The target is an mRNA interferase from Lactobacillaceae.

Target sequence: MQLHQGDIITVNFKDTEGHEQRGQRPALVVSDDHYNRFTRTVKVVAITSHGTDFPLHVVLPAGLQTFGQVLTEQERSIDPQAREVEFIERCPQEVLDKVLDLVTASY

Starting antibody Fv, with each chain numbered sequentially: VH: EVQLVESGGGLVQPGGSLRLSCAASGFEIYYYSIHWVRQAPGKGLEWVASITDFLGKIYYADSVKGRFTISADTSKNTAYLQMNSLRAEDTAVYYCARKQAVRVGDEYVSKFYWGQGTLVTVSS VL: DIQMTQSPSSLSASVGDRVTITCRASQSIYDDLAWYQQKPGKAPKLLIYSADILESGVPSRFSGSRSGTDFTLTISSLQPEDFATYYCQQYDSSSLPLTFGQGTKVEIK

A model of the two together, with the target as the first chain:
């Protein structure tokens, strides 16, 4: 399994509420490739089209398949074997670098 | 342009083997769930196997488990279905299909893209 | 396995008719249902995905809907090119195998 830092993926969170709803949610992989292979998990930050104005949010550039803001304060671990994961696209390097700077600034 | 092209079908005797190919262009198969689906003459559609190469996920229908092997070669951008111990009931057109997440408005949903199929006939 | 019960198995209709085809899933599949059109000798053609989203290039006379585990394909005004066999497909990711309805053949009256 090879998910890479900078992959934009969907993650299915269908176990959150009610069987009538299913949420494929976009997320950006921020954990490095070495971590991902060793742990067989990834750390992601959520992407939302409904973000508020906040210094830790990074707006995705126009022209991507993915729309919205990267919520660098909302990091979580995902097991891609336990959840439905689909690849969307690679995050542009400039955006990824900015996200990584903000994620690491909280440690 | 996204394309899936199946090849390798033909006439084979019961107990024989064939390898089908699903050549992809316009995308990298490594990142997508690739499925084989078959349709016997005059019948409906039956799922056979799937591979999601970048996640290492492989699944088979009970009817083919132990006889068929799905694989992918990313250097050739091609998925394969190795079919062994073929039976008359394996006679079908075999399609490959790609599952893909797409954005529609504020939602992310999945859809399938299909190839044109290759005919496998298992007959004495 | 998720069973998809499609009805009717066949129907006869005239150009201009409203046609309705249904699929029922044996358990919740959320919105993970597609509708296909298939003509003899051809691969299935995607019409609708995610229960109600029209595929690009498909005429707006096609529509899909969901009520619980019941799914409907509607052709609002049947055209000559719409005579074909239609299949539903469930693709709930937690439930392999993928399963299909048995098909509905739409014929000229």
């Amino acid at each position: 399994m090879q998910l890479h830092q900078g992959d934009i993926i969907t993650v299915n969170f269908k176990d959150t509420e009610g069987h009538e709803q299913r949420g494929q949610r976009p997320a950006l992989v921020v954990s490095d490739d070495h971590y991902n292979r060793f742990t067989r998990t990834v750390k992601v930050v959520a992407i939302t089209s409904h973000g508020t104005d906040f210094p830790l949010h990074v707006v995705l550039p126009a022209g991507l398949q993915t729309f919205g803001q990267v919520l660098t304060e909302q990091e979580r671990s995902i097991d891609p074997q336990a959840r439905e994961v689909e690849f969307i696209e690679r995050c542009p390097q400039e955006v990824l670098d900015k996200v990584l700077d903000l994620v690491t600034a909280s440690y | 342009e996204v394309q899936l092209v199946e090849s390798g079908g033909g006439l084979v005797q019961p107990g024989g083997s064939l390898r089908l190919s699903c050549a992809a262009s316009g995308f990298e198969i490594y990142y997508y769930s690739i499925h084989w689906v078959r349709q016997a003459p005059g019948k409906g559609l039956e799922w056979v196997a799937s591979i999601t190469d970048f996640l290492g996920k492989i699944y088979y229908a009970d009817s083919v488990k132990g006889r068929f092997t799905i694989s992918a070669d990313t250097s050739k951008n091609t998925a394969y279905l190795q079919m062994n111990s073929l039976r008359a009931e394996d006679t079908a057109v075999y399609y490959c299909a790609r599952k893909q997440a797409v954005r529609v408005g504020d939602e992310y949903v999945s859809k399938f893209y299909w190839g044109q199929g290759t005919l496998v006939t298992v007959s004495s | 396995d998720i069973q998809m019960t499609q009805s009717p198995s066949s129907l006869s209709a005239s150009v201009g008719d409203r046609v309705t085809i249904t699929c029922r899933a044996s358990q919740s599949i959320y919105d993970d249902l597609a509708w296909y059109q298939q003509k003899p000798g051809k691969a299935p053609k995607l019409l609708i995905y995610s229960a109600d989203i029209l595929e690009s290039g498909v005429p707006s006379r096609f529509s899909g809907s969901r009520s619980g585990t019941d799914f409907t394909l509607t052709i609002s005004s049947l055209q000559p090119e719409d005579f074909a066999t239609y299949y539903c497909q469930q693709y709930d990711s937690s439930s392999l195998p993928l399963t299909f309805g048995q098909g509905t053949k739409v014929e000229i009256k």

All structures and binding outcomes here are computed rather than measured.

## Round 1

Should heavy-chain Y32W, F54Y and S110T, with light-chain D92A, go forward in affinity maturation?

Prediction: No; they seem to undermine binding severely. In the starting design, our first template, heavy-chain Phe54 rests on target Leu3 and Phe87, Tyr32 grazes Phe87, and Ser110 hydrogen-bonds to target Gln24 and Glu86. Light-chain Asp92 forms salt bridges with target Lys14 and Arg22, which alanine cannot do. The variant has no reliable placement, and no single substitution can be blamed.

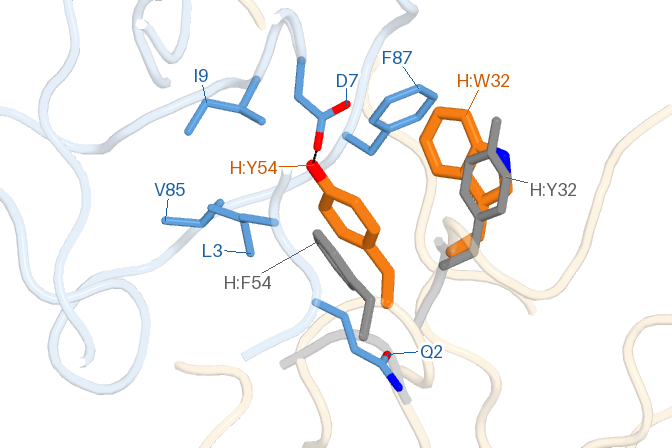
Heavy-chain F54Y and Y32W near target Leu3 and Phe87, with old side chains gray, new ones orange and target residues blue. Throughout, dashed lines are the polar contacts of just the one model drawn; the discussion ignores those that don't recur across predictions.

## Round 2

What do heavy-chain K57I, D106Q and Y108E, with light-chain S28Y, do to binding?

Prediction: They greatly impair it. Heavy-chain Tyr108 lies against target Thr10, Gln24, Pro26 and Ile88, a largely nonpolar patch that probably suits glutamate poorly. Isoleucine cannot reproduce the hydrogen bonds from heavy-chain Lys57 to the backbone of target Pro80 and Arg83. No dependable complex emerges to test either explanation.

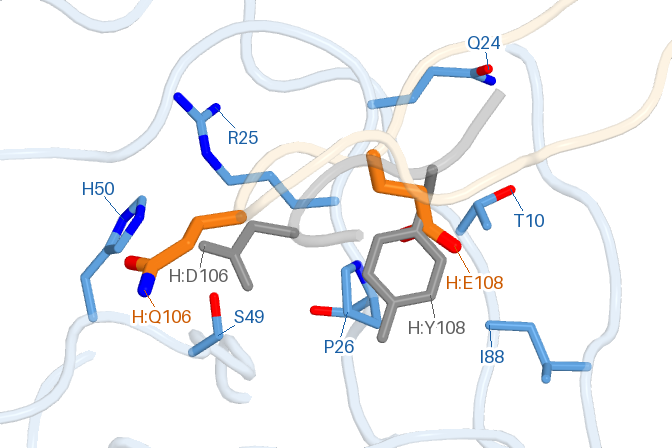
Heavy-chain Y108E and D106Q with target Thr10, Pro26, Ser49 and Ile88.

## Round 3

Imagine the template with heavy-chain K57T, D106N and Y108M, plus light-chain Y30R. How would its affinity compare?

Prediction: Much lower, with no trustworthy pose. Methionine keeps heavy-chain position 108 hydrophobic but lacks a flat ring, and threonine may be too short to replace Lys57. Light-chain Tyr30 leans on target Glu20, Gln21 and Arg22, where another arginine might be repelled.

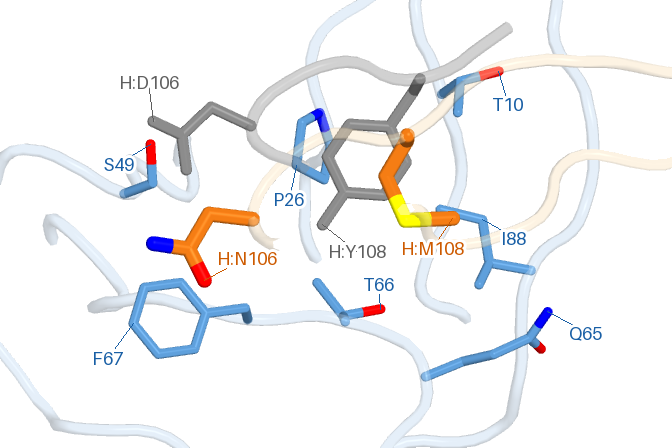
Heavy-chain Y108M and D106N with target Pro26, Ser49, Phe67 and Ile88.

## Round 4

Is the variant with heavy-chain Y108F and light-chain S93H and S94D a poorer binder than the template?

Prediction: No, about equivalent, so the template stays. Heavy-chain Phe108 loses tyrosine's hydrogen bond to the target Phe67 backbone but still covers Thr10, Pro26 and Ile88, suggesting that the ring matters more than the hydroxyl. Light-chain His93 gives up serine's hydrogen bonds to target Arg22 and Glu84. A new salt bridge from heavy-chain Glu107 to target Arg25 may offset these losses.

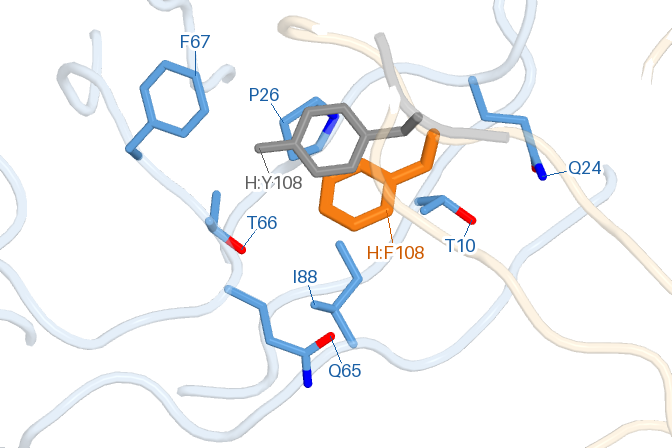
Heavy-chain Y108F with target Thr10, Pro26, Phe67 and Ile88.

## Round 5

Is heavy-chain Y30W, with light-chain S28A and Y30F, a gain or a loss for binding?

Prediction: Seemingly a large loss. Heavy-chain Tyr30 touches target Gln2 and hydrogen-bonds to its backbone, an arrangement that bulkier tryptophan may disturb. The light-chain substitutions each remove only a hydroxyl, and Ser28 has no lasting target contact. With the variant's position uncertain, the cause remains open.

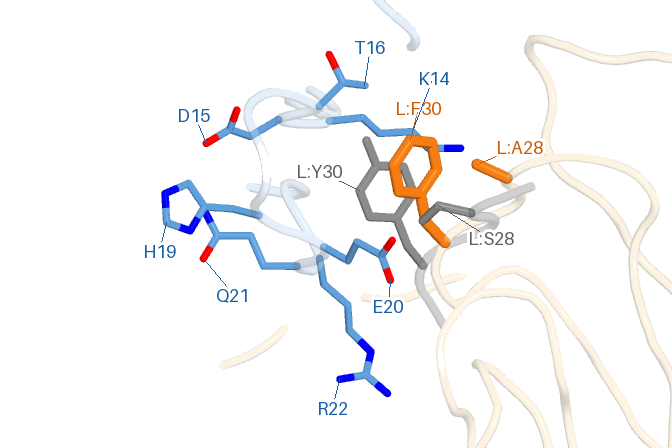
Light-chain Y30F and S28A with target Glu20, Gln21 and Arg22.

## Round 6

Should heavy-chain F54Y, L55N and K99R be avoided?

Prediction: As a set, yes; binding drops sharply and no convincing pose is found. Heavy-chain Phe54 and Leu55 both press on target Leu3, so making both more polar may spoil a hydrophobic contact. Arginine preserves the charge with which heavy-chain Lys99 pairs with target Glu84.

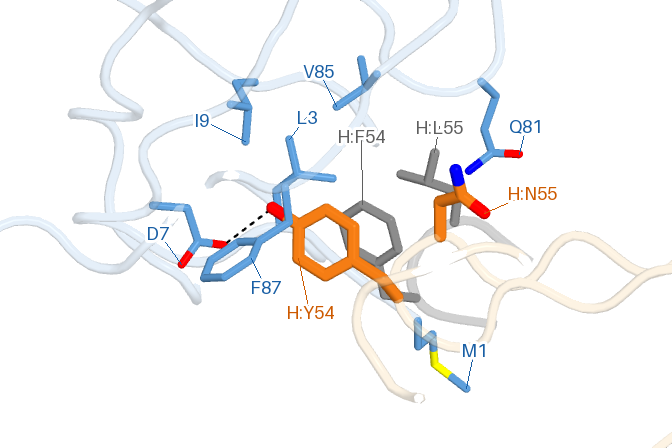
Heavy-chain F54Y and L55N with target Leu3, Gln81 and Phe87.

## Round 7

Should heavy-chain L55A be carried forward?

Prediction: Yes; it seems to boost binding, and the variant becomes the template. In CDR-H2, leucine touches target Leu3 and makes a backbone hydrogen bond with Gln81, whereas alanine simply rests against Gln81. Heavy-chain Tyr30 now reaches target Met1, and Tyr31 hydrogen-bonds to target Asp7, although heavy-chain Phe54 and Lys57 each lose a hydrogen bond. The smaller side chain may let neighboring CDR-H1 settle more favorably.

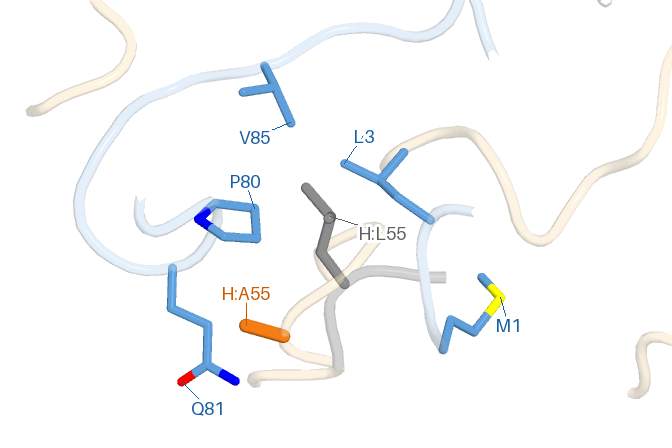
Heavy-chain L55A with target Leu3, Pro80 and Gln81.

## Round 8

How do heavy-chain Y30L and D106R, with light-chain Y30G and D92E, affect binding?

Prediction: They impair it badly, leaving no credible placement. In this template, heavy-chain Tyr30 contacts target Met1, while light-chain Tyr30 lies against target Lys14 and Arg22 and hydrogen-bonds to Asp15. Losing both rings is a plausible cause, since the two replaced aspartates only brush the target.

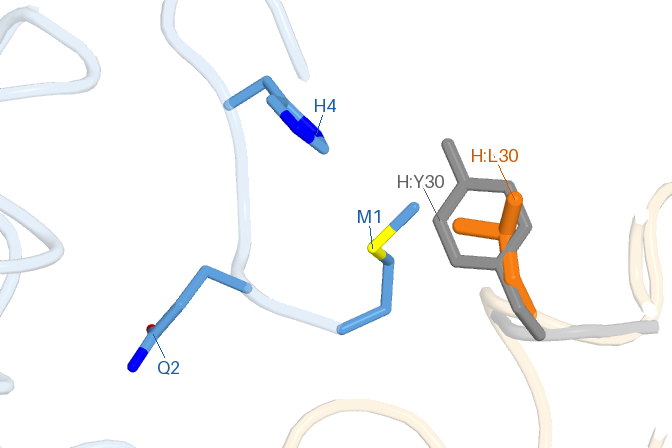
Heavy-chain Y30L with target Met1, Gln2 and His4.

## Round 9

Picture a version that differs from the template only by heavy-chain D106L and light-chain Y30W and D32Y. How would its affinity compare?

Prediction: Higher, making it the new template. In CDR-H3, Asp106 only skims target Ser49 and His50, whereas leucine packs against Ser49 and Phe67, a natural partner for a hydrophobic side chain. In CDR-L1, Trp30 meets target Lys14 and Gly18, and Tyr32 trades aspartate's salt bridge with Lys14 for packing against it and a hydrogen bond to target Asn12. Heavy-chain Glu107 and light-chain Asp52 also gain salt bridges with target Arg22. The credit belongs to the combination.

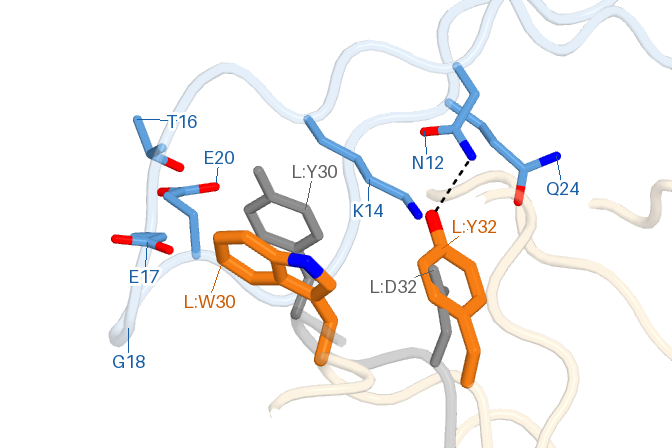
Light-chain Y30W and D32Y with target Asn12, Lys14 and Gly18.

## Round 10

Does the variant with heavy-chain R103S and L106F and light-chain W30I bind more weakly than the template?

Prediction: Yes, far more weakly. Heavy-chain Ser103 keeps a hydrogen bond to the target Gln65 backbone but lacks arginine's packing on Gln65 and Phe67. Heavy-chain Phe106 also loses Phe67. Light-chain Ile30 touches target Glu20 instead of Lys14 and Gly18, and Tyr32 leaves Lys14. Uncovering both Phe67 and Lys14 probably contributes.

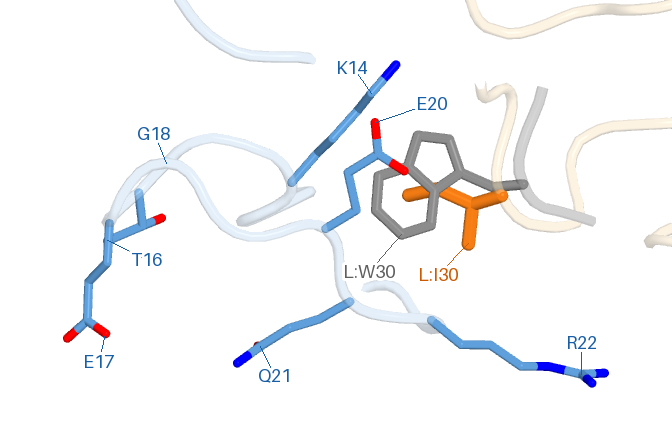
Light-chain W30I with target Lys14, Gly18 and Glu20.

## Round 11

Would you count heavy-chain Y30L, Q100V, Y108L and S110D as a gain or a loss?

Prediction: Seemingly a heavy loss, with no reliable complex. Leucines cannot supply the side-chain hydrogen bonds or flat rings of heavy-chain Tyr30, beside target Gln2 and His4, or Tyr108, over target Pro26 and Ile88. Heavy-chain Ser110 hydrogen-bonds to target Glu86, which would likely repel aspartate.

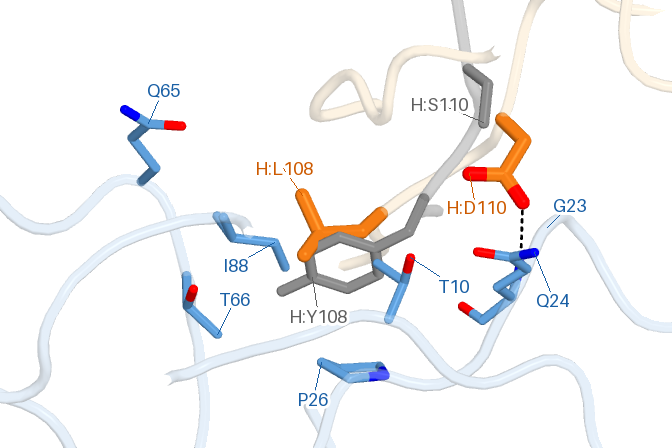
Heavy-chain Y108L and S110D with target Gln24, Pro26 and Ile88.

## Round 12

Should heavy-chain D53E and K99R, with light-chain W30Y and D31N, be avoided?

Prediction: No; they boost binding greatly and give the new template. Heavy-chain Arg99 keeps lysine's salt bridge with target Glu86, while Glu53 loses aspartate's faint contacts, perhaps easing repulsion from Glu86. Light-chain Tyr30 packs against target Arg22 and hydrogen-bonds to its backbone, though Asn31 surrenders a salt bridge there. Heavy-chain Tyr31 gains target Leu3 and His4, and Phe54 regains its backbone hydrogen bond with target Gln2. Other contacts disappear, so these gains only partly explain the result. K99R, also present in round 6, is evidently acceptable in this setting.

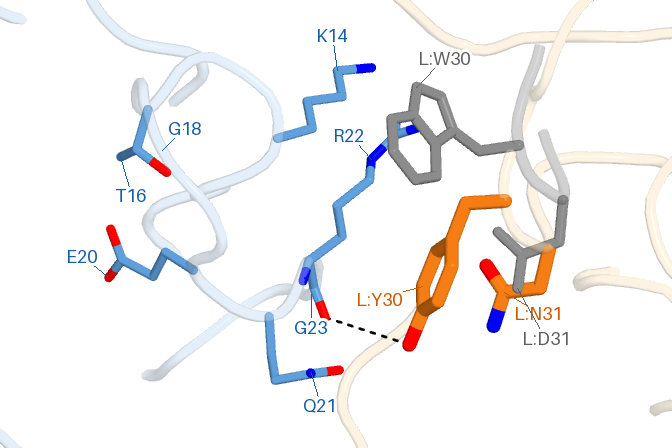
Light-chain W30Y and D31N with target Lys14, Gly18 and Arg22.

## Round 13

Do heavy-chain Y31W and S110I, with light-chain S93D and S94N, belong in the next template?

Prediction: No; they seem to weaken binding drastically, and the pose becomes uncertain. Heavy-chain Tyr31 fits against target Leu3 and Phe87 and hydrogen-bonds to His4 and Asp7, a fit tryptophan may not match. Isoleucine at heavy-chain 110 lacks serine's hydroxyl for target Gln24 and Glu86.

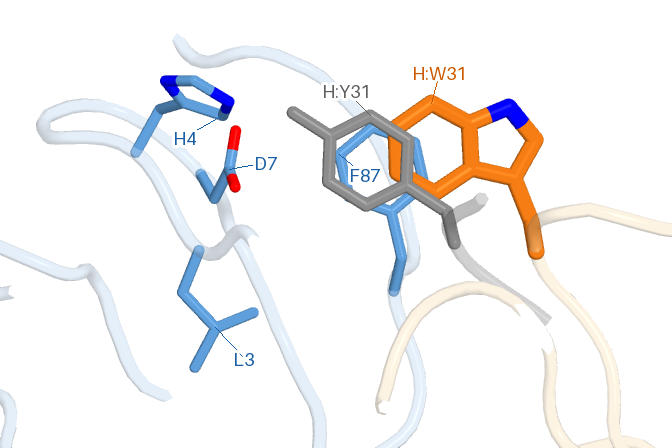
Heavy-chain Y31W with target Leu3, His4, Asp7 and Phe87.

## Round 14

What happens to binding with heavy-chain I29L, E53D and L106D, plus light-chain S94K?

Prediction: It is impaired, so the template stands. Heavy-chain Asp106 forfeits leucine's packing on target Ser49 and Phe67, consistent with a nonpolar preference there. The other substituted residues have little or no target contact, but heavy-chain Tyr31 loses target Leu3, and Phe54 loses its hydrogen bond with Gln2.

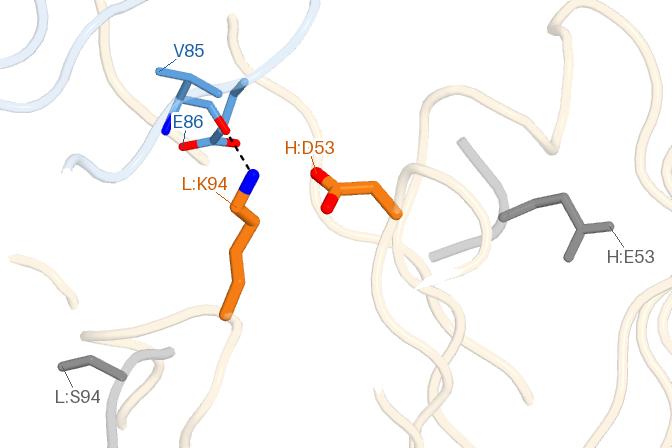
Light-chain S94K and heavy-chain E53D with target Val85 and Glu86, the old binder laid onto the new pose.

## Round 15

Suppose the template carries heavy-chain Y30I, Y32M and F54L, with light-chain S28R. How would its affinity compare?

Prediction: Much lower. Heavy-chain Ile30 only grazes target Gln2, Met32 loses target Phe87, and Leu54 leaves target Gln2, Leu3 and Val85 for Pro80. Light-chain Arg28 gains a salt bridge with target Glu20, apparently too little to repay the removal of three aromatic rings.

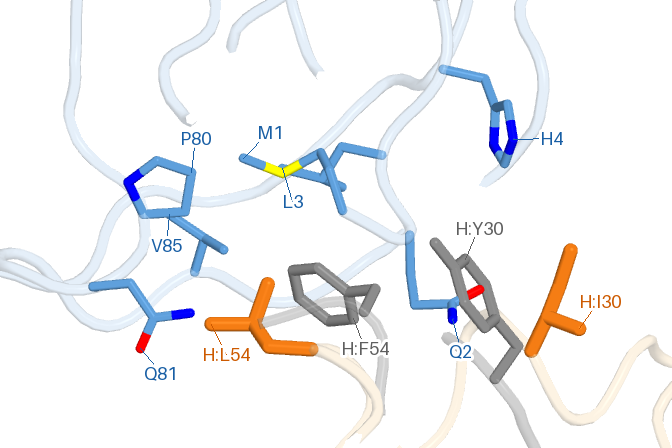
Heavy-chain F54L and Y30I with target Gln2, Leu3, His4 and Pro80.

## What the predictions favor

The best design comes from round 12 and is predicted to bind far better than the start. It carries heavy-chain D53E, L55A, K99R and D106L and light-chain D31N and D32Y, with light-chain Tyr30 restored.

Final sequence: VH: EVQLVESGGGLVQPGGSLRLSCAASGFEIYYYSIHWVRQAPGKGLEWVASITEFAGKIYYADSVKGRFTISADTSKNTAYLQMNSLRAEDTAVYYCARRQAVRVGLEYVSKFYWGQGTLVTVSS VL: DIQMTQSPSSLSASVGDRVTITCRASQSIYNYLAWYQQKPGKAPKLLIYSADILESGVPSRFSGSRSGTDFTLTISSLQPEDFATYYCQQYDSSSLPLTFGQGTKVEIK

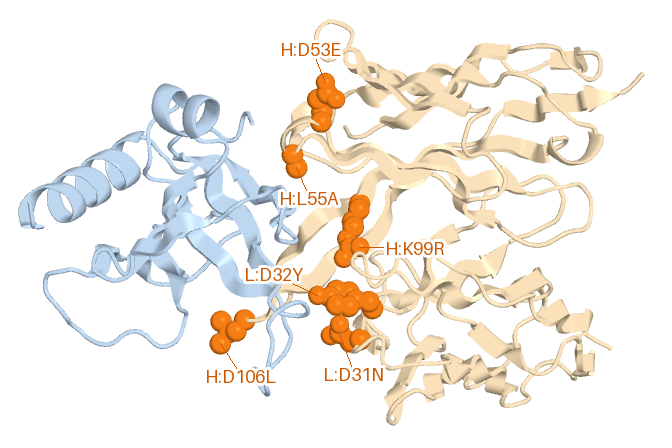
The final complex, with the target pale blue, the binder pale orange and side chains that differ from the start as orange spheres.

On the heavy chain, the predictions favor aromatic Tyr30, Tyr31, Tyr32 and Phe54 against the target's N-terminal residues, Val85 and Phe87. Beside them, position 55 does better with alanine than leucine, the only substitution tested alone. Lys57 supplies hydrogen bonds to the target backbone. In CDR-H3, the favored pattern is a positive charge at 99 and a small hydroxyl at 110 for target Glu86, Arg103 and Leu106 covering target Phe67, and a ring at 108 over target Thr10, Pro26 and Ile88.

On the light chain, they favor tyrosines at 30 and 32 for target Arg22, Asn12 and Gln24, and acidic Asp92 for target Lys14 and Arg22.

Since most substitutions come in groups, the warnings are tentative. The predictions discourage replacing these rings with nonaromatic residues, enlarging heavy-chain Tyr30, Tyr31, Phe54 or Ser110, shortening heavy-chain Lys57 or Arg103, and putting a charge at heavy-chain 106 or 108.